Target, the bacterial transcriptional activator AmpR from Enterobacteriaceae (possibly just one domain): MSKRLPPLNALRVFDAAARHLSFTRAAEELFVTQAAVSHQIKSLEDFLGLKLFRRRNRSLLLTEEGQSYFLDIKEIFFAINRRDA

Starting binder, an antibody Fv: VH: QVQLQESGPGLVKPSETLSLTCTVSGGNIFVNKRSWIRQPPGKGLEWIGYILVGLGEVYNPSLKSRVTISVDTAKNQFSLNLNSVTAADTAVYYCARINSLILGPRRTAKIVDVWGQGTPVTVSS VL: DIVMTQSPLSLPVTPGEPASMSCRSSQSVVNSDGNTFLDWYLQKPGQSPQLLIYLVSIRFSGVSDRFSGSGSGTNFTLKISRVEAEDVGVYYCMQLFQTPYTFGPGTKVDIK

Predicted starting complex, target first:
């Protein structure tokens, strides 16, 4: 059991939530409930020990850490695939 | 204020493993790419690789067969191991943070905004 | 790999005068959104490198407005409007568009 890896489902949920800046729209894209999205995001945040999202005037926003994590996830997957080619 | 400090032996014998540790203070190592960069004497800078904790590592292909970057989350540290060293591996070794920024719609940046002090390593018989 | 080159490799300067140096990338360092991942770093004698400019032309926090960056395509320029003694060191360009991230060989700036 790898306790050092984030849950893969939570990363996919995070990607959708970050793109939409809406747990409801992420849930619609992923064909799950908003409650399931919220639980996956909380699980990821608990694993990391930090917040990835915050609220401002009812809008959902990424924190500074959330922005960096979102950008870095995309790049690391491209870098791994390119090096394997 | 995030600060990075390298530690490790300054002298390594040829064919042995170079092992260095970077201690991170004032920040959470789970976020941002944690990187090693080196500089041979009188020469330029060479990027070694980075780790994104929990997701993976990316290495310079020139070193990929010999290099490992790892993390100890309990100590808030990340480390460099470079196997089978030769005189060509003599350099000052820096740990660094590569920070990714959103500046606006479709406007992003990547910067190496925090550098350690650097630690000289000599590979010599 | 993206090869970065710089010229001149050695740049003697007179205090109070302008200085200019160039950097070239072997291929584009622009992503699909139009972001040009080209940075400039200064390594003063006996120190770690420090960020001066990112995205070609954006000065990092605390960097003097005597420094300016410009460029397009694969050609980039760093200018110092009035050189001061504290500007002595080696200036590196770096691309962060794709791994391996690569630096130019540096331009060493010295007084006289």
């Amino acid at each position: 059991m790898s306790k050092r890896l984030p849950p893969l489902n939570a990363l996919r949920v995070f990607d959708a939530a970050a793109r939409h800046l809406s747990f409801t729209r992420a849930a619609e894209e992923l064909f799950v409930t908003q409650a399931a999205v919220s639980h996956q995001i909380k699980s990821l945040e608990d694993f990391l020990g930090l917040k990835l999202f915050r609220r401002r005037n009812r809008s959902l926003l990424l924190t500074e850490e959330g922005q960096s994590y979102f950008l870095d996830i995309k790049e690391i997957f491209f870098a791994i695939n390119r090096r394997d080619a | 204020q995030v600060q990075l400090q390298e530690s490790g032996p300054g002298l390594v014998k040829p064919s042995e493993t170079l092992s260095l540790t970077c201690t991170v203070s004032g920040g959470n190592i789970f976020v941002n790419k944690r990187s090693w960069i080196r500089q041979p004497p009188g020469k330029g800078l060479e990027w070694i690789g980075y780790i994104l904790v929990g997701l993976g590592e990316v290495y310079n292909p020139s070193l990929k067969s010999r290099v490992t970057i790892s993390v100890d989350t309990a100590k808030n540290q990340f480390s460099l191991n470079l196997n089978s060293v030769t005189a060509a591996d003599t350099a000052v070794y820096y740990c660094a943070r590569i920070n990714s920024l959103i500046l606006g719609p479709r406007r992003t940046a990547k910067i190496v905004d925090v550098w350690g002090q650097g630690t000289p390593v000599t590979v010599s018989s | 790999d993206i090869v970065m080159t710089q010229s001149p490799l050695s740049l003697p300067v007179t205090p109070g005068e302008p200085a200019s140096m160039s950097c070239r990338s072997s291929q584009s360092v622009v992503n699909s959104d139009g972001n040009t991942f080209l940075d400039w770093y200064l390594q003063k004698p006996g120190q770690s490198p420090q960020l001066l400019i990112y995205l070609v032309s954006i000065r990092f926090s605390g960097v003097s407005d005597r420094f300016s960056g410009s460029g397009s395509g694969t050609n980039f320029t760093l200018k110092i409007s009035r050189v001061e003694a504290e500007d002595v060191g080696v200036y590196y360009c770096m691309q962060l568009f794709q791994t391996p991230y690569t630096f130019g060989p540096g331009t060493k700036v010295d007084i006289k």

The site centres on a helical stretch of AmpR from E64 to I76, with nonpolar residues L71 and I76 beside acidic D72 and E75. Nearby lie a hydrophobic patch of F47, L48 and L50, and the N-terminal loop around P6. The antibody's heavy chain (HC) makes most of the starting contacts, with little from the light chain (LC). Binder residues always carry HC or LC, and are numbered sequentially along each chain; residues without a prefix are AmpR's.

Nothing here is measured: all structures and effects on binding are computed. The starting design is the first running best.

## Step 1: HC V31K and LC Y101A

HC V31 rests against L50 and E65, and LC Y101 hydrogen-bonds to E75. Do HC V31K and LC Y101A make this a weaker binder?

Prediction: Yes, a weaker one, so neither edit is kept. The variant cannot be placed reliably on AmpR. Lysine may suit L50 poorly, and alanine cannot make tyrosine's hydrogen bond, but the effects are not separated.

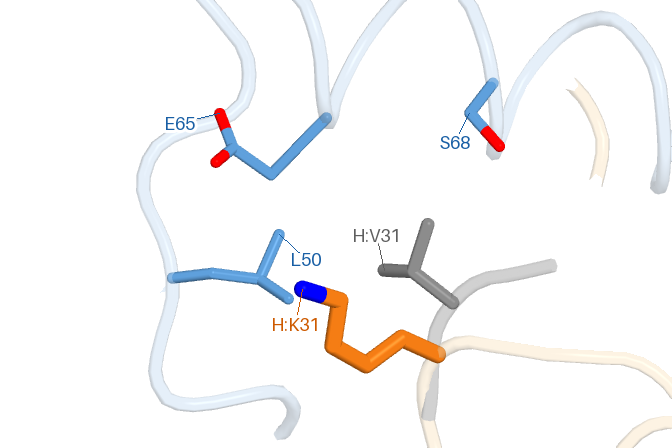
HC V31K near L50, E65 and S68, with the old side chain gray, the new one orange and target residues blue. Here and below, any dashes link polar atoms that lie close in one sampled model; the discussion ignores those that don't recur across predictions.

## Step 2: HC V31T, N32L and Y59L

HC V31 lies against L50 and E65, HC N32 hydrogen-bonds to S68, and HC Y59 grazes R83. Do HC V31T, N32L and Y59L leave binding intact?

Prediction: No, they impair it badly and are dropped. The pose is again uncertain. Threonine brings a hydroxyl to a partly nonpolar contact, while leucine at HC 32 has no polar group for S68; either could contribute.

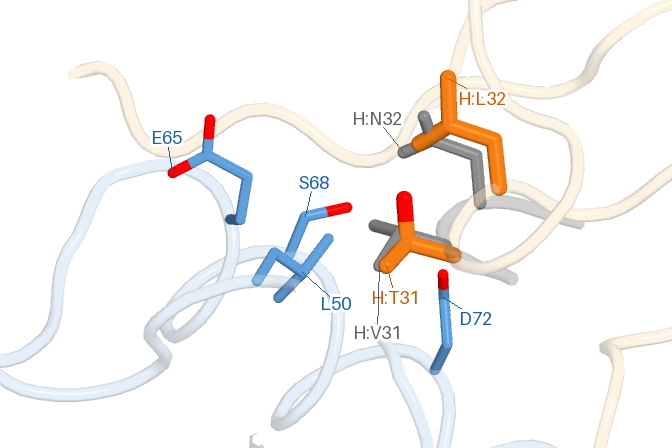
HC V31T and N32L near L50, E65, S68 and D72.

## Step 3: HC L52D

HC L52 sits against D72 and I76. Is HC L52D a gain or a loss for binding?

Prediction: Seemingly a large loss, and leucine stays. No dependable pose emerges. Aspartate probably sacrifices nonpolar contact while putting a negative charge next to that of D72.

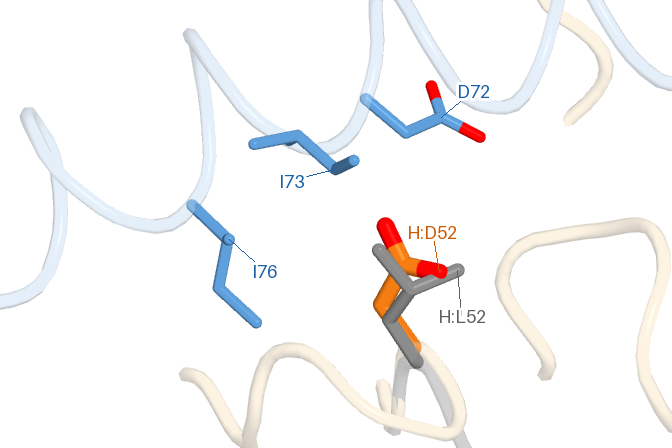
HC L52D, laid onto the earlier design's pose, near D72, I73 and I76.

## Step 4: HC N32R

HC N32 forms a hydrogen bond with S68. If the HC N32R variant were built, would it beat the running best?

Prediction: Most likely, yes, and it becomes the running best. Arginine only brushes E64, E65, S68 and D72. HC V31 gains contact with Y69, while HC K110 loses its packing against E75. A positive charge among acidic residues plausibly helps, even without a steady salt bridge.

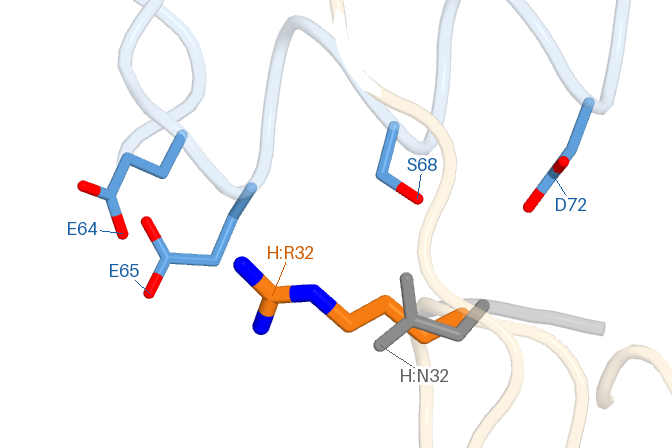
HC N32R among E64, E65, S68 and D72.

## Step 5: HC K33R and G104S

HC K33 leans on D72 and forms salt bridges with D72 and E75. HC G104 has no lasting target contact. Should HC K33R and G104S be avoided?

Prediction: No, together they boost binding, and both carry forward. Arginine keeps lysine's contacts, and serine makes no steady ones. The contacts do not explain the gain.

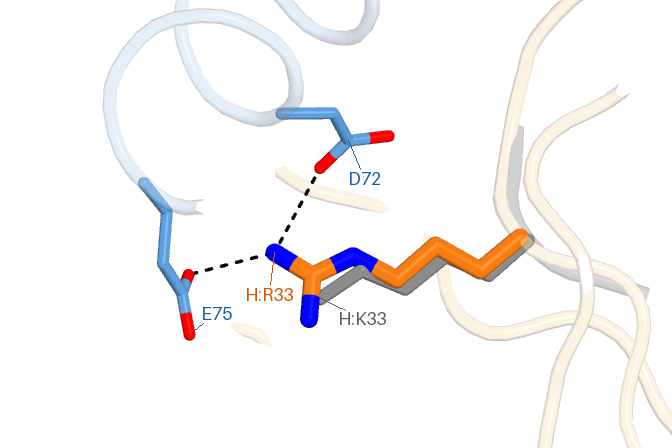
HC K33R beside D72 and E75.

## Step 6: HC R33K, G56I and I102L

HC R33 pairs with D72 and E75, and HC G56 makes no steady contact. HC I102 lies against Q67 and L71, with a backbone hydrogen bond to Q67. Do HC R33K, G56I and I102L make a better binder?

Prediction: Yes, they do, giving a new running best. Lysine retains the salt bridges, and HC L102 keeps the packing without the hydrogen bond. HC I56 now meets I76, which HC L52 gives up. A nonpolar side chain replacing glycine beside I76 could explain the gain, but it is not tested alone.

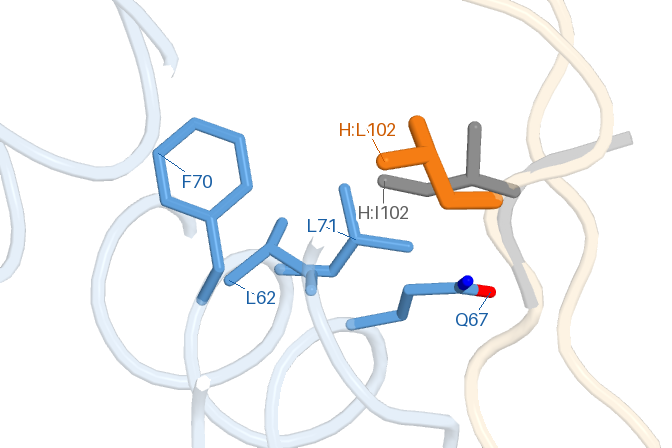
HC I102L near L62, Q67, F70 and L71.

## Step 7: HC L101Y and L102F

HC L101 skims L71, while HC L102 rests on Q67 and L71. Do HC L101Y and L102F weaken binding?

Prediction: Not weaker, just about equivalent, so the running best stands. Tyrosine only grazes Q67 and L71. Phenylalanine adds contact with F70 and a backbone hydrogen bond to Q67, and LC D33 gains a salt bridge with K74. This area seems to accept aromatic rings without rewarding them.

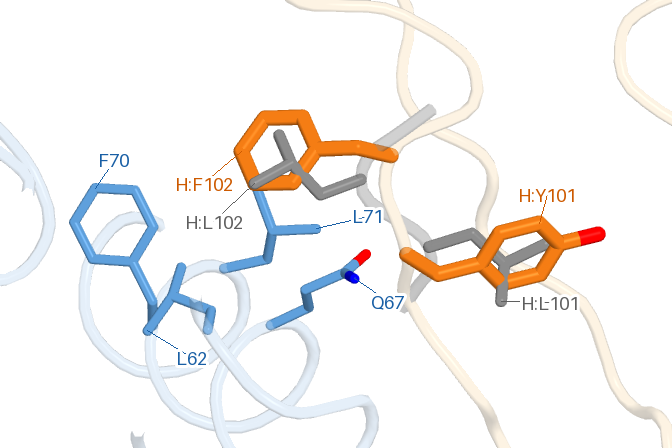
HC L101Y and L102F near L62, Q67, F70 and L71.

## Step 8: HC Y50F

In the running best, HC Y50 makes only glancing contact with E75. Does HC Y50F leave binding intact?

Prediction: Yes, essentially untouched, and the edit is not adopted. Phenylalanine has no steady target contact, suggesting that the tyrosine hydroxyl contributes little.

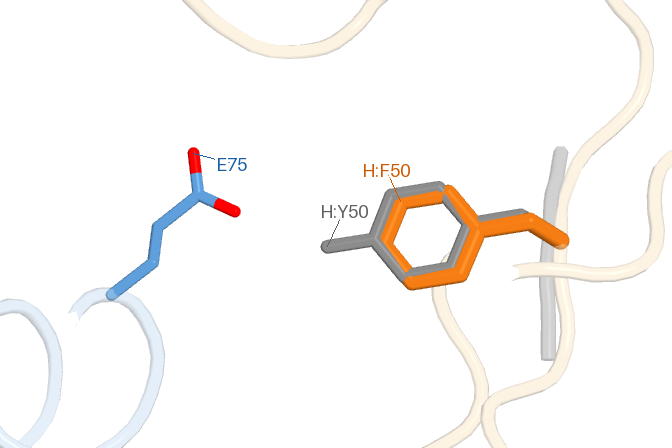
HC Y50F near E75.

## Step 9: HC Y50H and L102Y

HC Y50 brushes E75, and HC L102 contacts Q67 and L71. Are HC Y50H and L102Y a gain or a loss?

Prediction: Seemingly neither; it is a wash, and the running best remains. Histidine makes no lasting contact, while tyrosine keeps Q67 and L71 and reaches F70. Both positions appear tolerant.

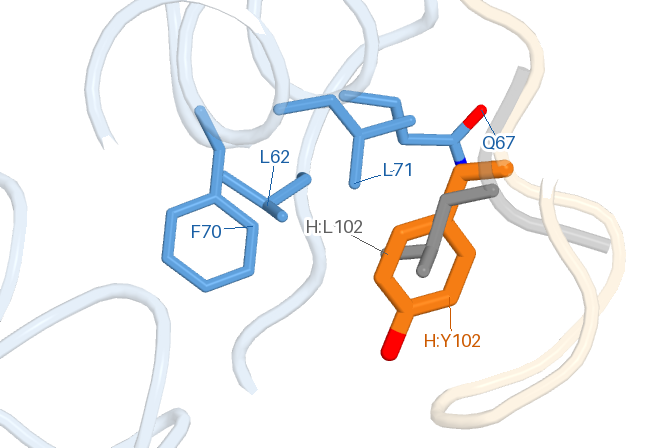
HC L102Y near L62, Q67, F70 and L71.

## Step 10: HC L102I

HC L102 sits on Q67 and L71. Would an HC L102I variant beat the running best?

Prediction: Probably not; they would be even, so leucine stays. Isoleucine covers the same residues and recovers the backbone hydrogen bond to Q67. Since this reversal is neutral, the gain in step 6 probably comes from HC G56I, HC R33K or both.

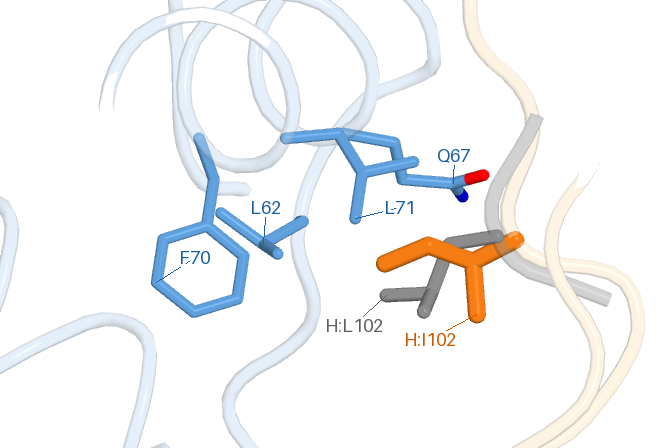
HC L102I near L62, Q67, F70 and L71.

## Step 11: HC V31T, R32L and L102F

HC V31 nestles against L50, E65 and Y69. HC R32 lightly touches E64, E65, S68 and D72, and HC L102 rests on Q67 and L71. Should HC V31T, R32L and L102F be avoided?

Prediction: As a set, yes; binding drops sharply, and they are discarded. Threonine contacts L48 and Y69, leaving L50 and E65. HC L32 just grazes S68 and D72, while phenylalanine keeps Q67 and L71. HC N28 loses its hydrogen bond to the L48 backbone, HC F30 leaves F47, and HC K33 loses its packing against D72.

HC L102F is tolerated in step 7, so suspicion falls on HC T31 and L32, also present in step 2. Added polarity at the first or lost polarity at the second may unsettle the loop.

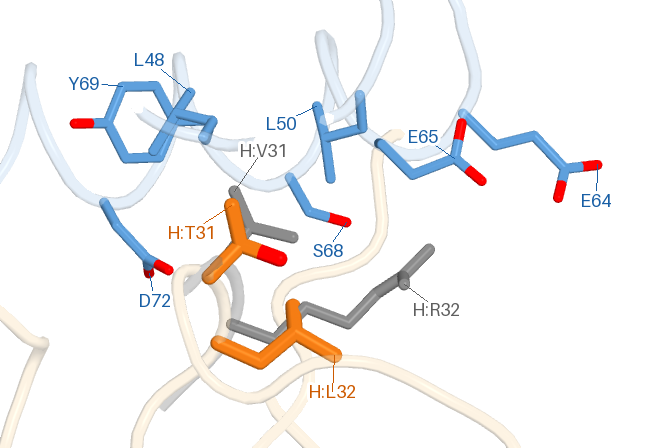
HC V31T and R32L near L48, L50, E64, E65, S68, Y69 and D72.

## Step 12: HC L52I, L55T and T108G

HC L52 contacts D72, HC L55 lies against P6, Y69 and I76, and HC T108 rests on L71. Do HC L52I, L55T and T108G make a better binder?

Prediction: No, a much worse one, and none is kept. Isoleucine still meets D72. Threonine keeps P6 and Y69, hydrogen-bonding to the latter, but loses I76. Glycine scarcely reaches L71.

The pose shifts: LC D33 pairs with K74 and LC Y101 hydrogen-bonds to E75, while the links from HC N28 to L48, HC F30 to F47 and HC N99 to S68 disappear. The smaller residues probably give up packing that the new polar contacts cannot replace.

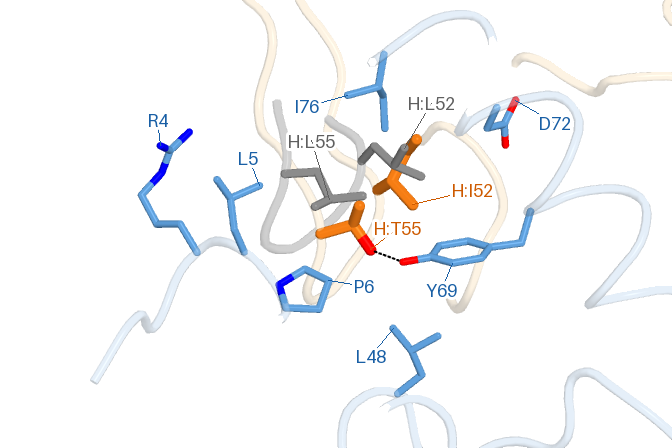
HC L52I and L55T near P6, Y69, D72 and I76.

## Step 13: LC Y101N

In the running best, LC Y101 only skims E75. Does LC Y101N make this a weaker binder?

Prediction: No, an equivalent one, and tyrosine stays. Asparagine has no steady contact, so the position seems peripheral here. That hints at HC V31K as the trouble in step 1, though both the background and the LC replacement differ.

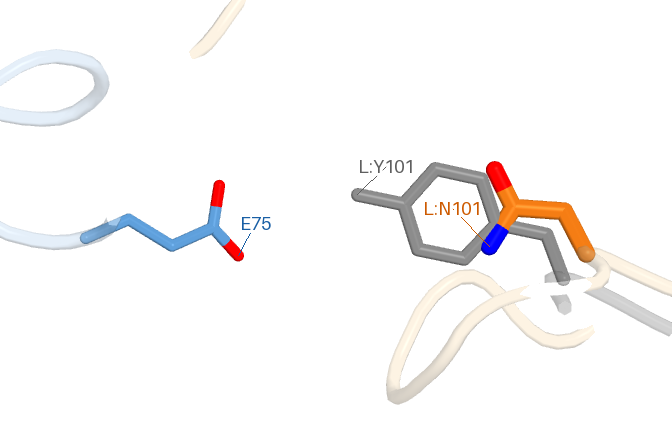
LC Y101N near E75.

## Step 14: HC L52Q and L102Y

HC L52 leans on D72, and HC L102 on Q67 and L71. Do HC L52Q and L102Y leave binding intact?

Prediction: No, they impair it and are set aside. Glutamine keeps D72 and adds a hydrogen bond to it, and tyrosine retains Q67 and L71. However, packing is lost between HC K33 and D72, and between HC L55 and P6. With HC L102Y tolerated in step 9, glutamine is the likelier cause, perhaps supporting its neighbours less well than leucine.

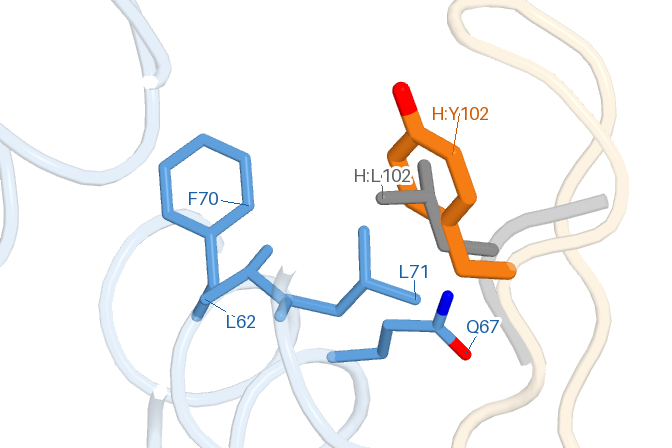
HC L102Y beside L62, Q67, F70 and L71.

## Step 15: HC N28Y, L102Y and T108L

HC N28 hydrogen-bonds to the L48 backbone and rests against L50. HC L102 contacts Q67 and L71, and HC T108 contacts L71. Are HC N28Y, L102Y and T108L a gain or a loss?

Prediction: Seemingly a large loss, so the running best holds. HC Y28 meets L50 and E65 but lacks the hydrogen bond. HC Y102 keeps only Q67, and HC L108 stays on L71. HC K33 loses both its packing and its salt bridge with D72. Extra bulk at HC 28 or 108 may displace the loops, though neither edit is isolated.

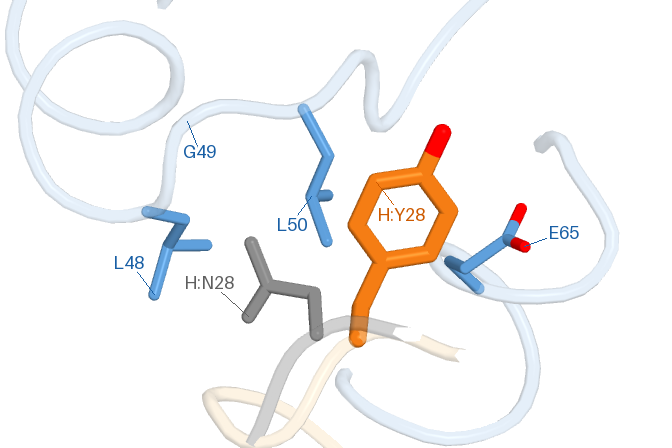
HC N28Y near L48, G49, L50 and E65.

## The resulting design

The overall best comes from step 6: VH: QVQLQESGPGLVKPSETLSLTCTVSGGNIFVRKRSWIRQPPGKGLEWIGYILVGLIEVYNPSLKSRVTISVDTAKNQFSLNLNSVTAADTAVYYCARINSLLLSPRRTAKIVDVWGQGTPVTVSS VL: DIVMTQSPLSLPVTPGEPASMSCRSSQSVVNSDGNTFLDWYLQKPGQSPQLLIYLVSIRFSGVSDRFSGSGSGTNFTLKISRVEAEDVGVYYCMQLFQTPYTFGPGTKVDIK

It carries HC N32R, G56I, I102L and G104S, with HC 33 back at lysine. It is predicted to bind far better than the start, with a confidently modelled interface.

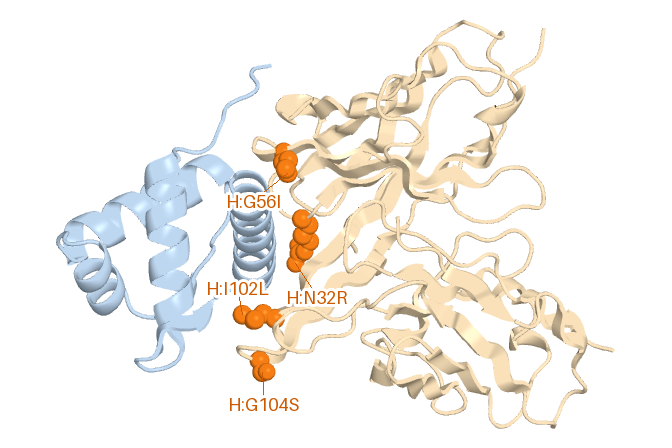
The whole final complex, with AmpR pale blue, the binder pale orange and side chains that differ from the start as orange spheres.

## What AmpR wants from a binder

The predictions favor positive charge facing the acidic helix: arginine at HC 32, lysine or arginine at HC 33 for D72 and E75, and lysine at HC 110 for E75. HC N99 and S100 supply hydrogen bonds to S68, and HC S100 also to D72.

They also favor nonpolar cover: HC F30 on F47 and L48, HC V31 on L50 and Y69, HC L52 against D72, HC L55 on P6, Y69 and I76, and HC I56 on I76. HC N28 provides a compact partner for the L48 backbone, and HC T108 rests on L71. Several of these preferences come from modelled contacts or combined edits only. HC 102 accepts leucine, isoleucine or an aromatic ring, and HC 50 and LC 101 appear forgiving.

The clearest thing the predictions disfavor is aspartate at HC 52, beside D72. They also caution against glutamine there, HC T31 together with HC L32, and combinations that shrink HC 55 and 108 or enlarge HC 28 and 108. An added hydrogen bond or salt bridge does not by itself raise predicted binding, especially when existing packing is lost.